Student: The target is a helix-turn-helix domain protein from Gimesia.

Target sequence: MTKSTGQIEPQTLYSLEEFKQVSGMGNWALRQARKAGLKMLKVGNRKFVKGQAFINFLDSQNANNPQA

Starting antibody Fv, with each chain numbered sequentially: VH: EVQLVESGGGLVKPGGSLKLSCAASGFTFSSYDMSWVRQSPEKRLEWVAEVEGGSGTAYYPDTLTGRFTISRDNAKNTLYLEMTSLRSEDTAMYYCASETLTRSYWGQGTLVTVSA VL: DIVMTQSPSSLAVSVGEKVTMSCRSSQSLYNKSWKLFFLAWFQQKPGQSPKMLIYWGSNRASGVPDRFTGSGSGTDFTLTISSVQAEDLAVYYCKQFFNGYTFGGGTKLEIK

Backbone model:
């Protein structure tokens, strides 16, 4: 069964390439998210995103939504 | 208090060159991406360039290929835009900006006029 | 390139009236996984630089009054001012940040 894009596991540490695939975002959009507060981890020259950090980021962005 | 002050604008003939500066204060300059955005006399806004704080990677729209170079000097808290082969279409107010998706700070702009 | 088209180019209303203005993108600005629209609205009052009003399609920036509402779907976006005030005289721009940055042509709001 093919997993759908955008299914983020909170405890998983994603490489940037894995995160782009599961989130459905390209480099530019991910860069916009980082600028807006998405936390990333750097280990050596590689960058990672923890699934919980992405969930927290989305929650913070949606908390300012006037329709919520 | 965030402040962005542009300078270096002026009158230049077609084919000429100009280097704009933007002095930044009130925030950790090296931590933020910086942009140039211009506004034509007709009030159209156009993104011109952006440079990353950490890596120094520069980004440009396809429409402005090869004539403009953005750079930064983090030691001097200064953003630059070098413009070459200027045309009358480049006449605009040039704004220095520090933007996130949730807030933006813009300077007051520096006017560039390209006229024979 | 993503093209942004705004309408109308200008309008005039009286204080207290409701205003709507439109912004259309040449391709979808929506990401299904994030459920967010890569669209912002800016306000530029006379003699001032632009200021962000709305981000992610509908989120108000800090200090923006409740009368400003952003909405939309996919390629069609609307900025609404529920009860226009004198200080709302400005040009309003939409901006996409899905791929690069592109501004719309602006909607000029005048107060009668």
């Amino acid at each position: 069964m093919t997993k759908s894009t955008g299914q983020i596991e909170p405890q998983t540490l994603y490489s940037l390439e894995e995160f782009k695939q599961v989130s459905g975002m390209g480099n530019w959009a991910l860069r916009q998210a980082r600028k807006a507060g998405l936390k990333m981890l750097k280990v050596g020259n590689r960058k990672f995103v923890k699934g919980q950090a992405f969930i927290n980021f989305l929650d913070s962005q949606n908390a300012n939504n006037p329709q919520a | 208090e965030v402040q962005l002050v542009e300078s270096g604008g002026g009158l230049v003939k077609p084919g000429g060159s100009l280097k704009l500066s933007c002095a930044a204060s009130g925030f950790t300059f090296s931590s933020y991406d910086m942009s140039w955005v211009r506004q034509s006399p007709e009030k159209r806004l156009e993104w011109v360039a952006e440079v990353e704080g950490g890596s120094g990677t520069a980004y440009y729209p396809d429409t402005l290929t090869g004539r403009f170079t953005i750079s930064r000097d983090n030691a001097k808290n200064t953003l630059y835009l070098e413009m070459t082969s200027l045309r009358s279409e480049d006449t605009a107010m040039y704004y220095c900006a520090s933007e996130t998706l949730t807030r933006s700070y813009w300077g007051q702009g520096t006017l560039v006029t390209v006229s024979a | 390139d993503i093209v942004m088209t705004q309408s109308p180019s200008s309008l005039a209303v009286s204080v207290g009236e409701k205003v709507t203005m439109s912004c259309r993108s040449s391709q979808s600005l929506y990401n299904k996984s994030w459920k967010l629209f890569f669209l912002a609205w800016f306000q530029q009052k006379p003699g001032q630089s632009p200021k962000m009003l709305i981000y992610w399609g509908s989120n108000r920036a800090s200090g923006v009054p409740d009368r400003f509402t952003g909405s939309g779907s996919g390629t069609d976006f609307t900025l609404t001012i529920s009860s226009v005030q004198a200080e709302d005289l400005a040009v309003y721009y939409c901006k996409q940040f899905f791929n690069g940055y592109t501004f719309g042509g602006g909607t000029k709001l005048e107060i009668k």

All structures and effects on binding here come from computation, and none has been checked by experiment.

What happens with heavy D33N, light S33G and light N99Q?

Tutor: Predicted binding is weaker. In the starting design, heavy D33 in CDR-H1 forms a salt bridge with target R31, light S33 hydrogen bonds to the backbone of target S23, and light N99 grazes target W28. Asparagine removes the charge behind that bridge, and glycine removes a hydroxyl. Either could matter, but the mutant has no reliable modeled pose to check.

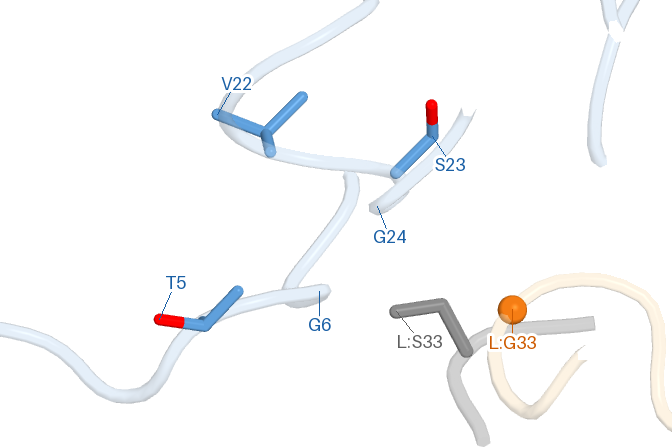
Light S33G with target S23 and G24, showing the old side chain in gray, the new in orange and target residues in blue. Here and below, any dashes link polar atoms that lie close in one sampled model; the description keeps to bonds found in a majority of the models.

Student: What about heavy D33Q with light S58Q and G100M?

Tutor: That combination is computed to be unfavorable. Glutamine also neutralizes heavy 33, beside the target's positive R31 and K35. Light S58 lies against target P66, and the backbone of light G100 hydrogen bonds to target W28, so larger side chains might crowd either spot. With the pose uncertain, these remain guesses.

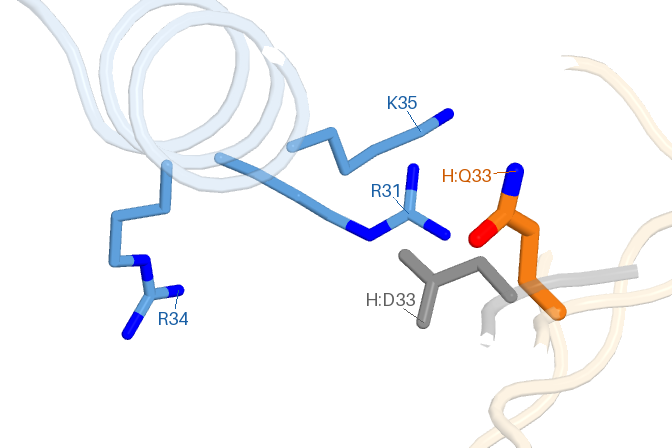
Heavy D33Q with target R31, R34 and K35.

Student: How does heavy E50V do alongside heavy T102I and light N99D?

Tutor: It gives weaker predicted binding. Heavy E50 in CDR-H2 makes salt bridges to both target R31 and K35, which valine cannot do. The other two positions make little or no contact, so the lost acid is a natural suspect, though no dependable pose emerges to confirm it.

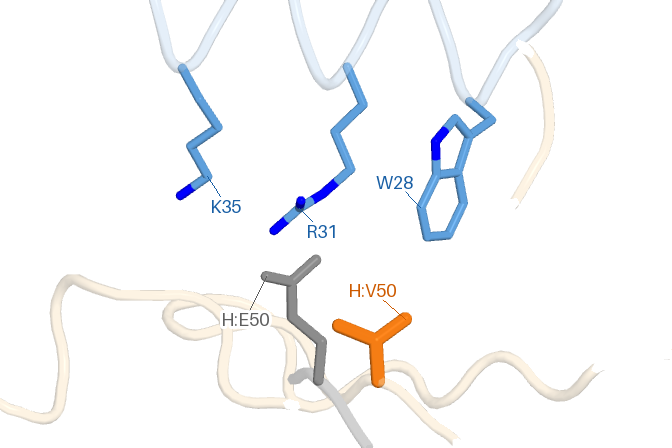
Heavy E50V with target W28, R31 and K35.

Student: Suppose we make heavy Y59K, heavy L101M and light Y55P.

Tutor: Predicted binding weakens, and the pose is uncertain. Heavy Y59 rests against target W28 and R31, so lysine would trade a flat ring for a positive charge near an arginine. Heavy L101 contacts target Q32 and A36. Light Y55 only brushes target Q61, but a proline there might distort the framework leading into CDR-L2.

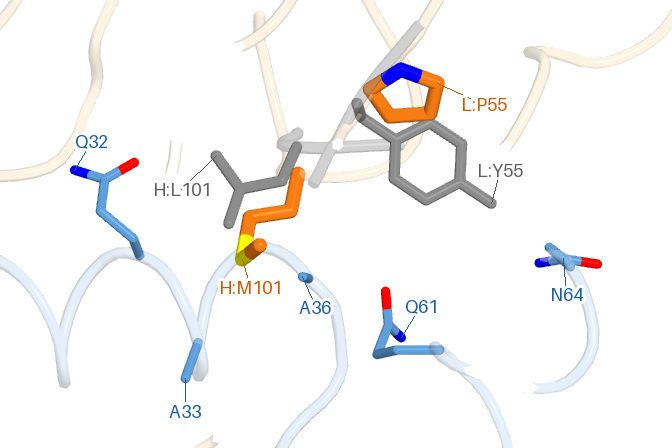
Heavy L101M and light Y55P, laid onto the earlier design's pose, with target Q32, A36 and Q61.

Student: And heavy Y59F, heavy T100F and light W56M?

Tutor: Together they are computed to be unfavorable. Phenylalanine keeps the ring at heavy 59, but adds bulk at heavy 100, which skims target K35. Light W56 lies against target Q61 and hydrogen bonds to it, and methionine has neither its ring nor its donor NH. The mutant cannot be placed with confidence, so the cause stays open.

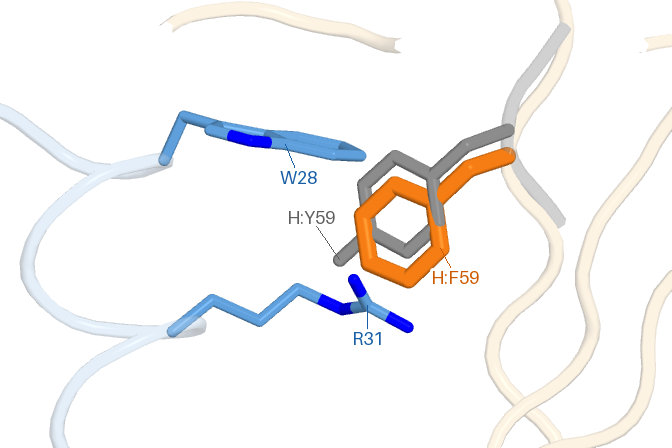
Heavy Y59F with target W28 and R31.

Student: What comes of heavy E52M, heavy Y59D and light Y101W?

Tutor: Predicted binding is weaker here too, without a trustworthy pose. Methionine gives up heavy E52's salt bridges to target R31 and R34, and aspartate removes the ring at heavy 59. Light Y101 in CDR-L3 sits against target W28 and hydrogen bonds to Q32 and K35. Tryptophan is bulkier and lacks the hydroxyl, so it may fit poorly.

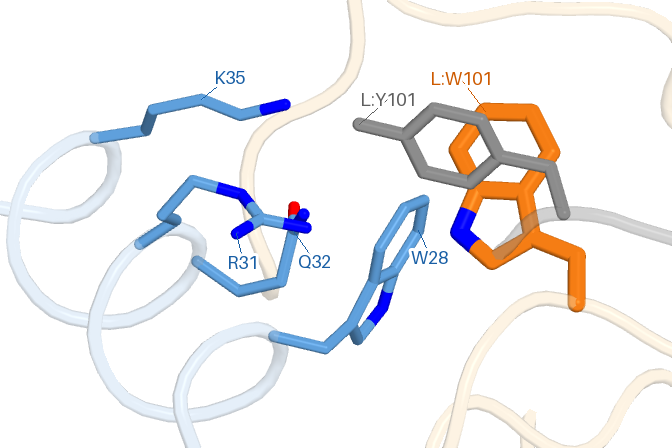
Light Y101W with target W28, R31, Q32 and K35.

Student: How about heavy L101Q with light F37K?

Tutor: The pair is computed to be favorable and becomes the best design so far. Leucine at heavy 101 in CDR-H3 only packs against target Q32 and A36, while glutamine stays against Q32 and adds a hydrogen bond to it. An amide plausibly suits that polar neighbor, though light 37, with no lasting target contact, could contribute indirectly. Elsewhere, light F98 gains a backbone hydrogen bond with target A29 and light L36 meets target L58, while a few packing contacts lapse.

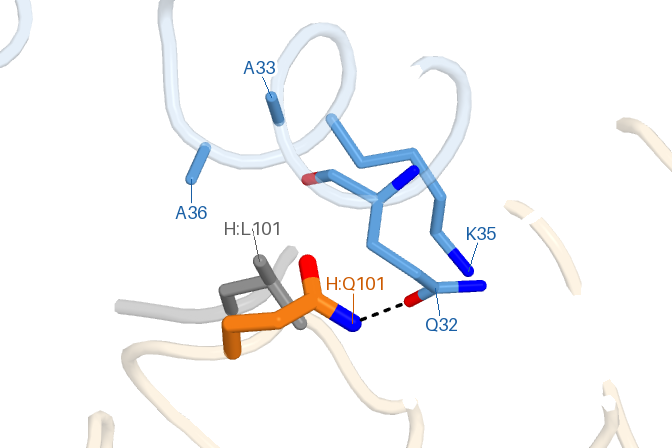
Heavy L101Q with target Q32, A33, K35 and A36.

Student: Keeping those, what do light S33I, L36P and F98I do?

Tutor: Predicted binding is essentially unchanged, so they are not carried forward. Light I33 settles against target T5, which serine only brushes. Proline at light 36 keeps target L58 but loses F57 and Q61, and light I98 gives up the hydrogen bond and close fit with target A29. Light W56 packs more widely but loses its bond to Q61. The gains and losses may cancel.

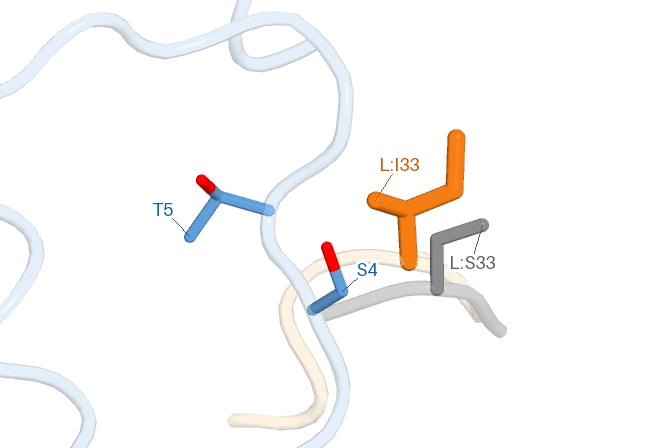
Light S33I with target S4 and T5.

Student: What about heavy T102Y with light Y30P and N59T?

Tutor: Predicted binding is stronger, and this mutant is now the best design so far. Neither heavy 102 nor light 30 holds a steady target contact before or after, and light T59 drops asparagine's hydrogen bond to target N65. However, heavy Q101 moves from target Q32 to hydrogen bond with Q61 and the backbone of A36, and light W34 reaches target G6. The changes may reposition the loops, but none can be credited alone.

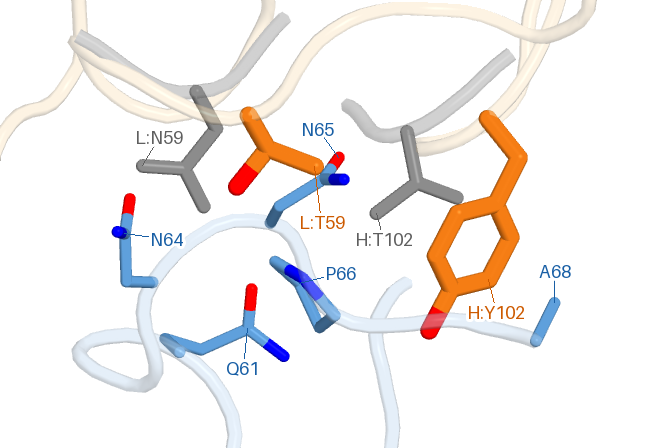
Light N59T and heavy T102Y with target Q61, N64 and N65.

Student: From that design, how do heavy E52D, light S33K and light F98L fare?

Tutor: They are computed to be unfavorable. The shorter acid at heavy 52 keeps the bridge to target R31 and adds one to R34, and light K33 reaches target G6. But light L98 loses phenylalanine's packing and backbone hydrogen bond with target A29, and light F38 leaves target M25. Those losses may outweigh the new contacts.

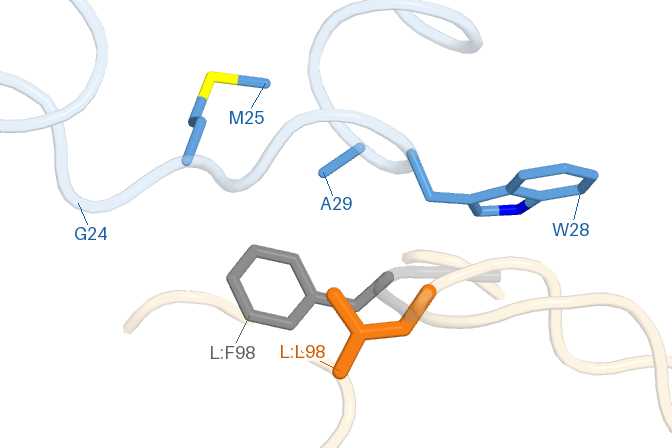
Light F98L with target M25, W28 and A29.

Student: And heavy E52D with heavy G56S and Q101T?

Tutor: The computed effect is about neutral, so the best design so far stays. Heavy D52 still pairs with target R31, and heavy 56 makes no steady contact either way. The shorter heavy T101 loses the hydrogen bonds to target A36 and Q61. The contacts don't explain why this costs so little, but those bonds appear not to be essential.

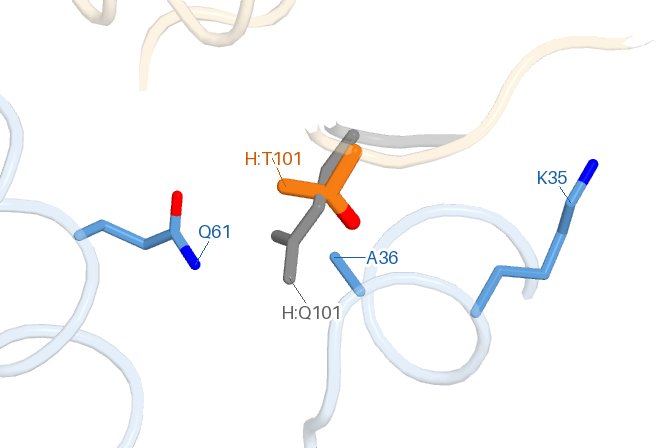
Heavy Q101T with target K35, A36 and Q61.

Student: What if we change only light F98L and N99D?

Tutor: Predicted binding is weaker. Light L98 again slips from target A29 and loses the backbone hydrogen bond, while light 99 just grazes target W28 as either residue. Phenylalanine may seat CDR-L3 better, but isoleucine is tolerated in an earlier combination, and the new negative charge could also be responsible.

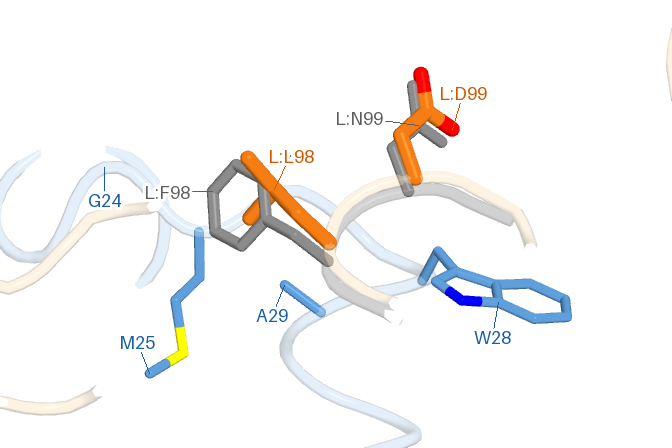
Light F98L and N99D with target M25, W28 and A29.

Student: And those two plus light Y101H?

Tutor: Predicted binding is much weaker than for the best design so far. Light H101 still lies against target W28 but loses tyrosine's hydrogen bond to Q32. Heavy Q101 also loses its bond to target A36, although light L98 keeps the one with A29 here. Only the histidine separates this mutant from the previous one, which suggests that tyrosine's reach and hydroxyl matter.

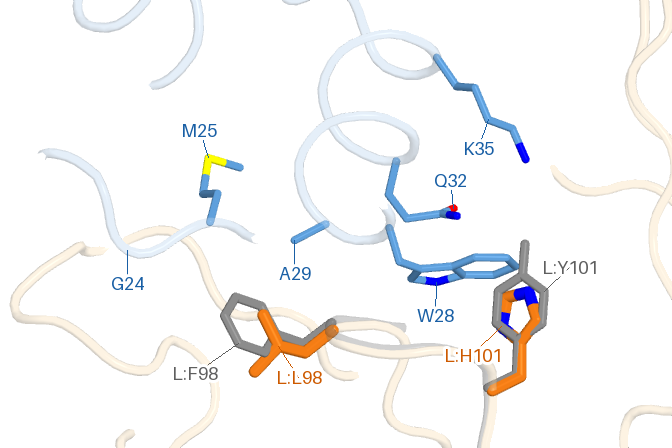
Light F98L and Y101H with target W28, A29, Q32 and K35.

Student: What follows from heavy E50I, heavy Y102A and light R60G?

Tutor: The set is computed to be strongly unfavorable. Heavy I50 loses the salt bridges to target R31 and K35 and only brushes W28 and R31. Heavy 102 still has no steady contact, and light 60 still skims target N65, though heavy Q101 lets go of the A36 backbone. As with valine, a nonpolar side chain facing two positive charges is the likeliest cause, though the other changes may contribute.

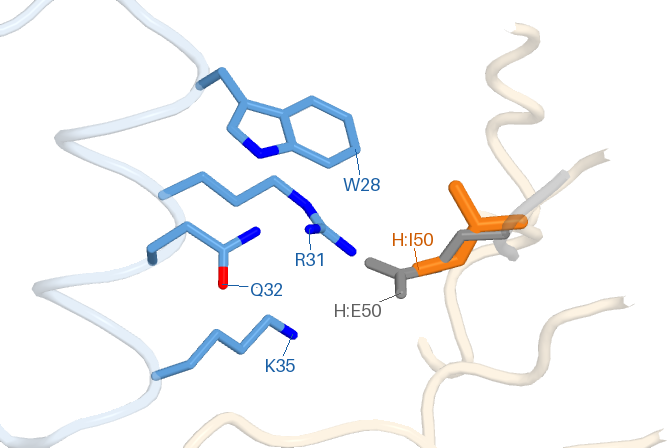
Heavy E50I with target W28, R31 and K35.

Student: How about light F38M, F98A and G100P?

Tutor: These weaken predicted binding. Light M38 keeps target A29 but trades M25 for Q32, and light A98 keeps its backbone bond to A29 without the ring's packing. Proline has no backbone NH, and light P100 loses glycine's hydrogen bond to target W28, though light N99 makes one instead. Heavy Q101 also loses both its hydrogen bonds, so the cost may be spread across several loops.

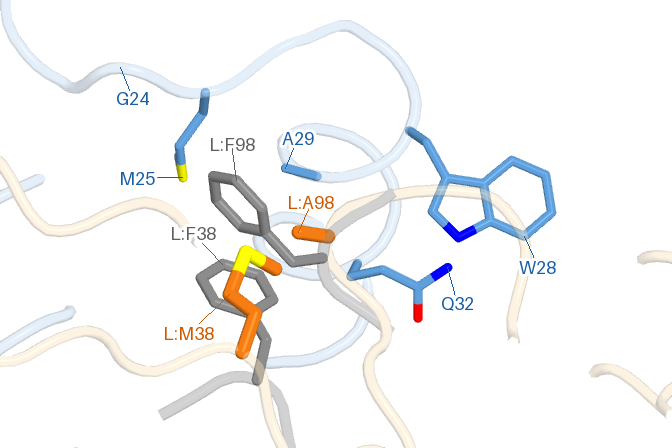
Light F38M and F98A with target M25, W28, A29 and Q32.

Student: Which design is best overall?

Tutor: The one carrying heavy L101Q and T102Y with light Y30P, F37K and N59T. Its predicted binding is much stronger than the starting design's, and its modeled interface is moderately confident.

Final sequence: VH: EVQLVESGGGLVKPGGSLKLSCAASGFTFSSYDMSWVRQSPEKRLEWVAEVEGGSGTAYYPDTLTGRFTISRDNAKNTLYLEMTSLRSEDTAMYYCASETQYRSYWGQGTLVTVSA VL: DIVMTQSPSSLAVSVGEKVTMSCRSSQSLPNKSWKLKFLAWFQQKPGQSPKMLIYWGSTRASGVPDRFTGSGSGTDFTLTISSVQAEDLAVYYCKQFFNGYTFGGGTKLEIK

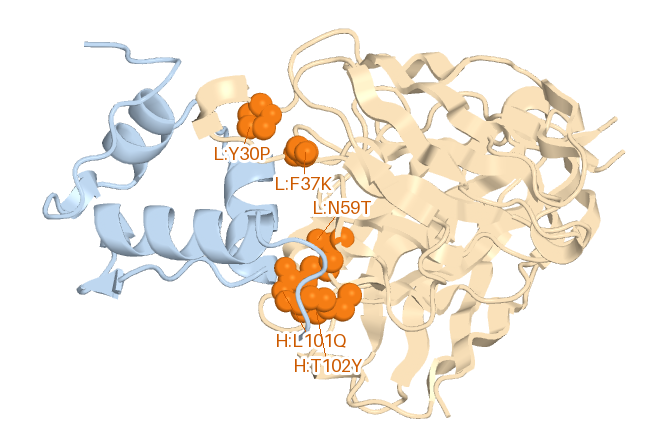
The final complex, with the target in pale blue, the binder in pale orange and side chains that differ from the start as orange spheres.

Student: So what does this target want from a binder?

Tutor: The predictions favor acids at heavy 33, 50 and 52, facing R31 and K35 on a target helix, with aspartate apparently acceptable at 52. They favor aromatics around target W28, supplied by heavy W47, heavy Y59 and light Y101, whose hydroxyl can also reach target Q32. In CDR-L3, light F97, F98 and G100 make backbone hydrogen bonds with target W28 and A29.

Large nonpolar side chains at light 34, 36, 38 and 56 cover target M25, A29, F54, F57 and L58. Glutamine suits heavy 101, near target A36 and Q61, though threonine seems tolerated.

The predictions argue against neutralizing the acids, especially heavy E50, putting histidine at light 101, or replacing several CDR-L3 residues at once. Most of these lessons are inferred from combined changes, with light Y101 the most directly supported.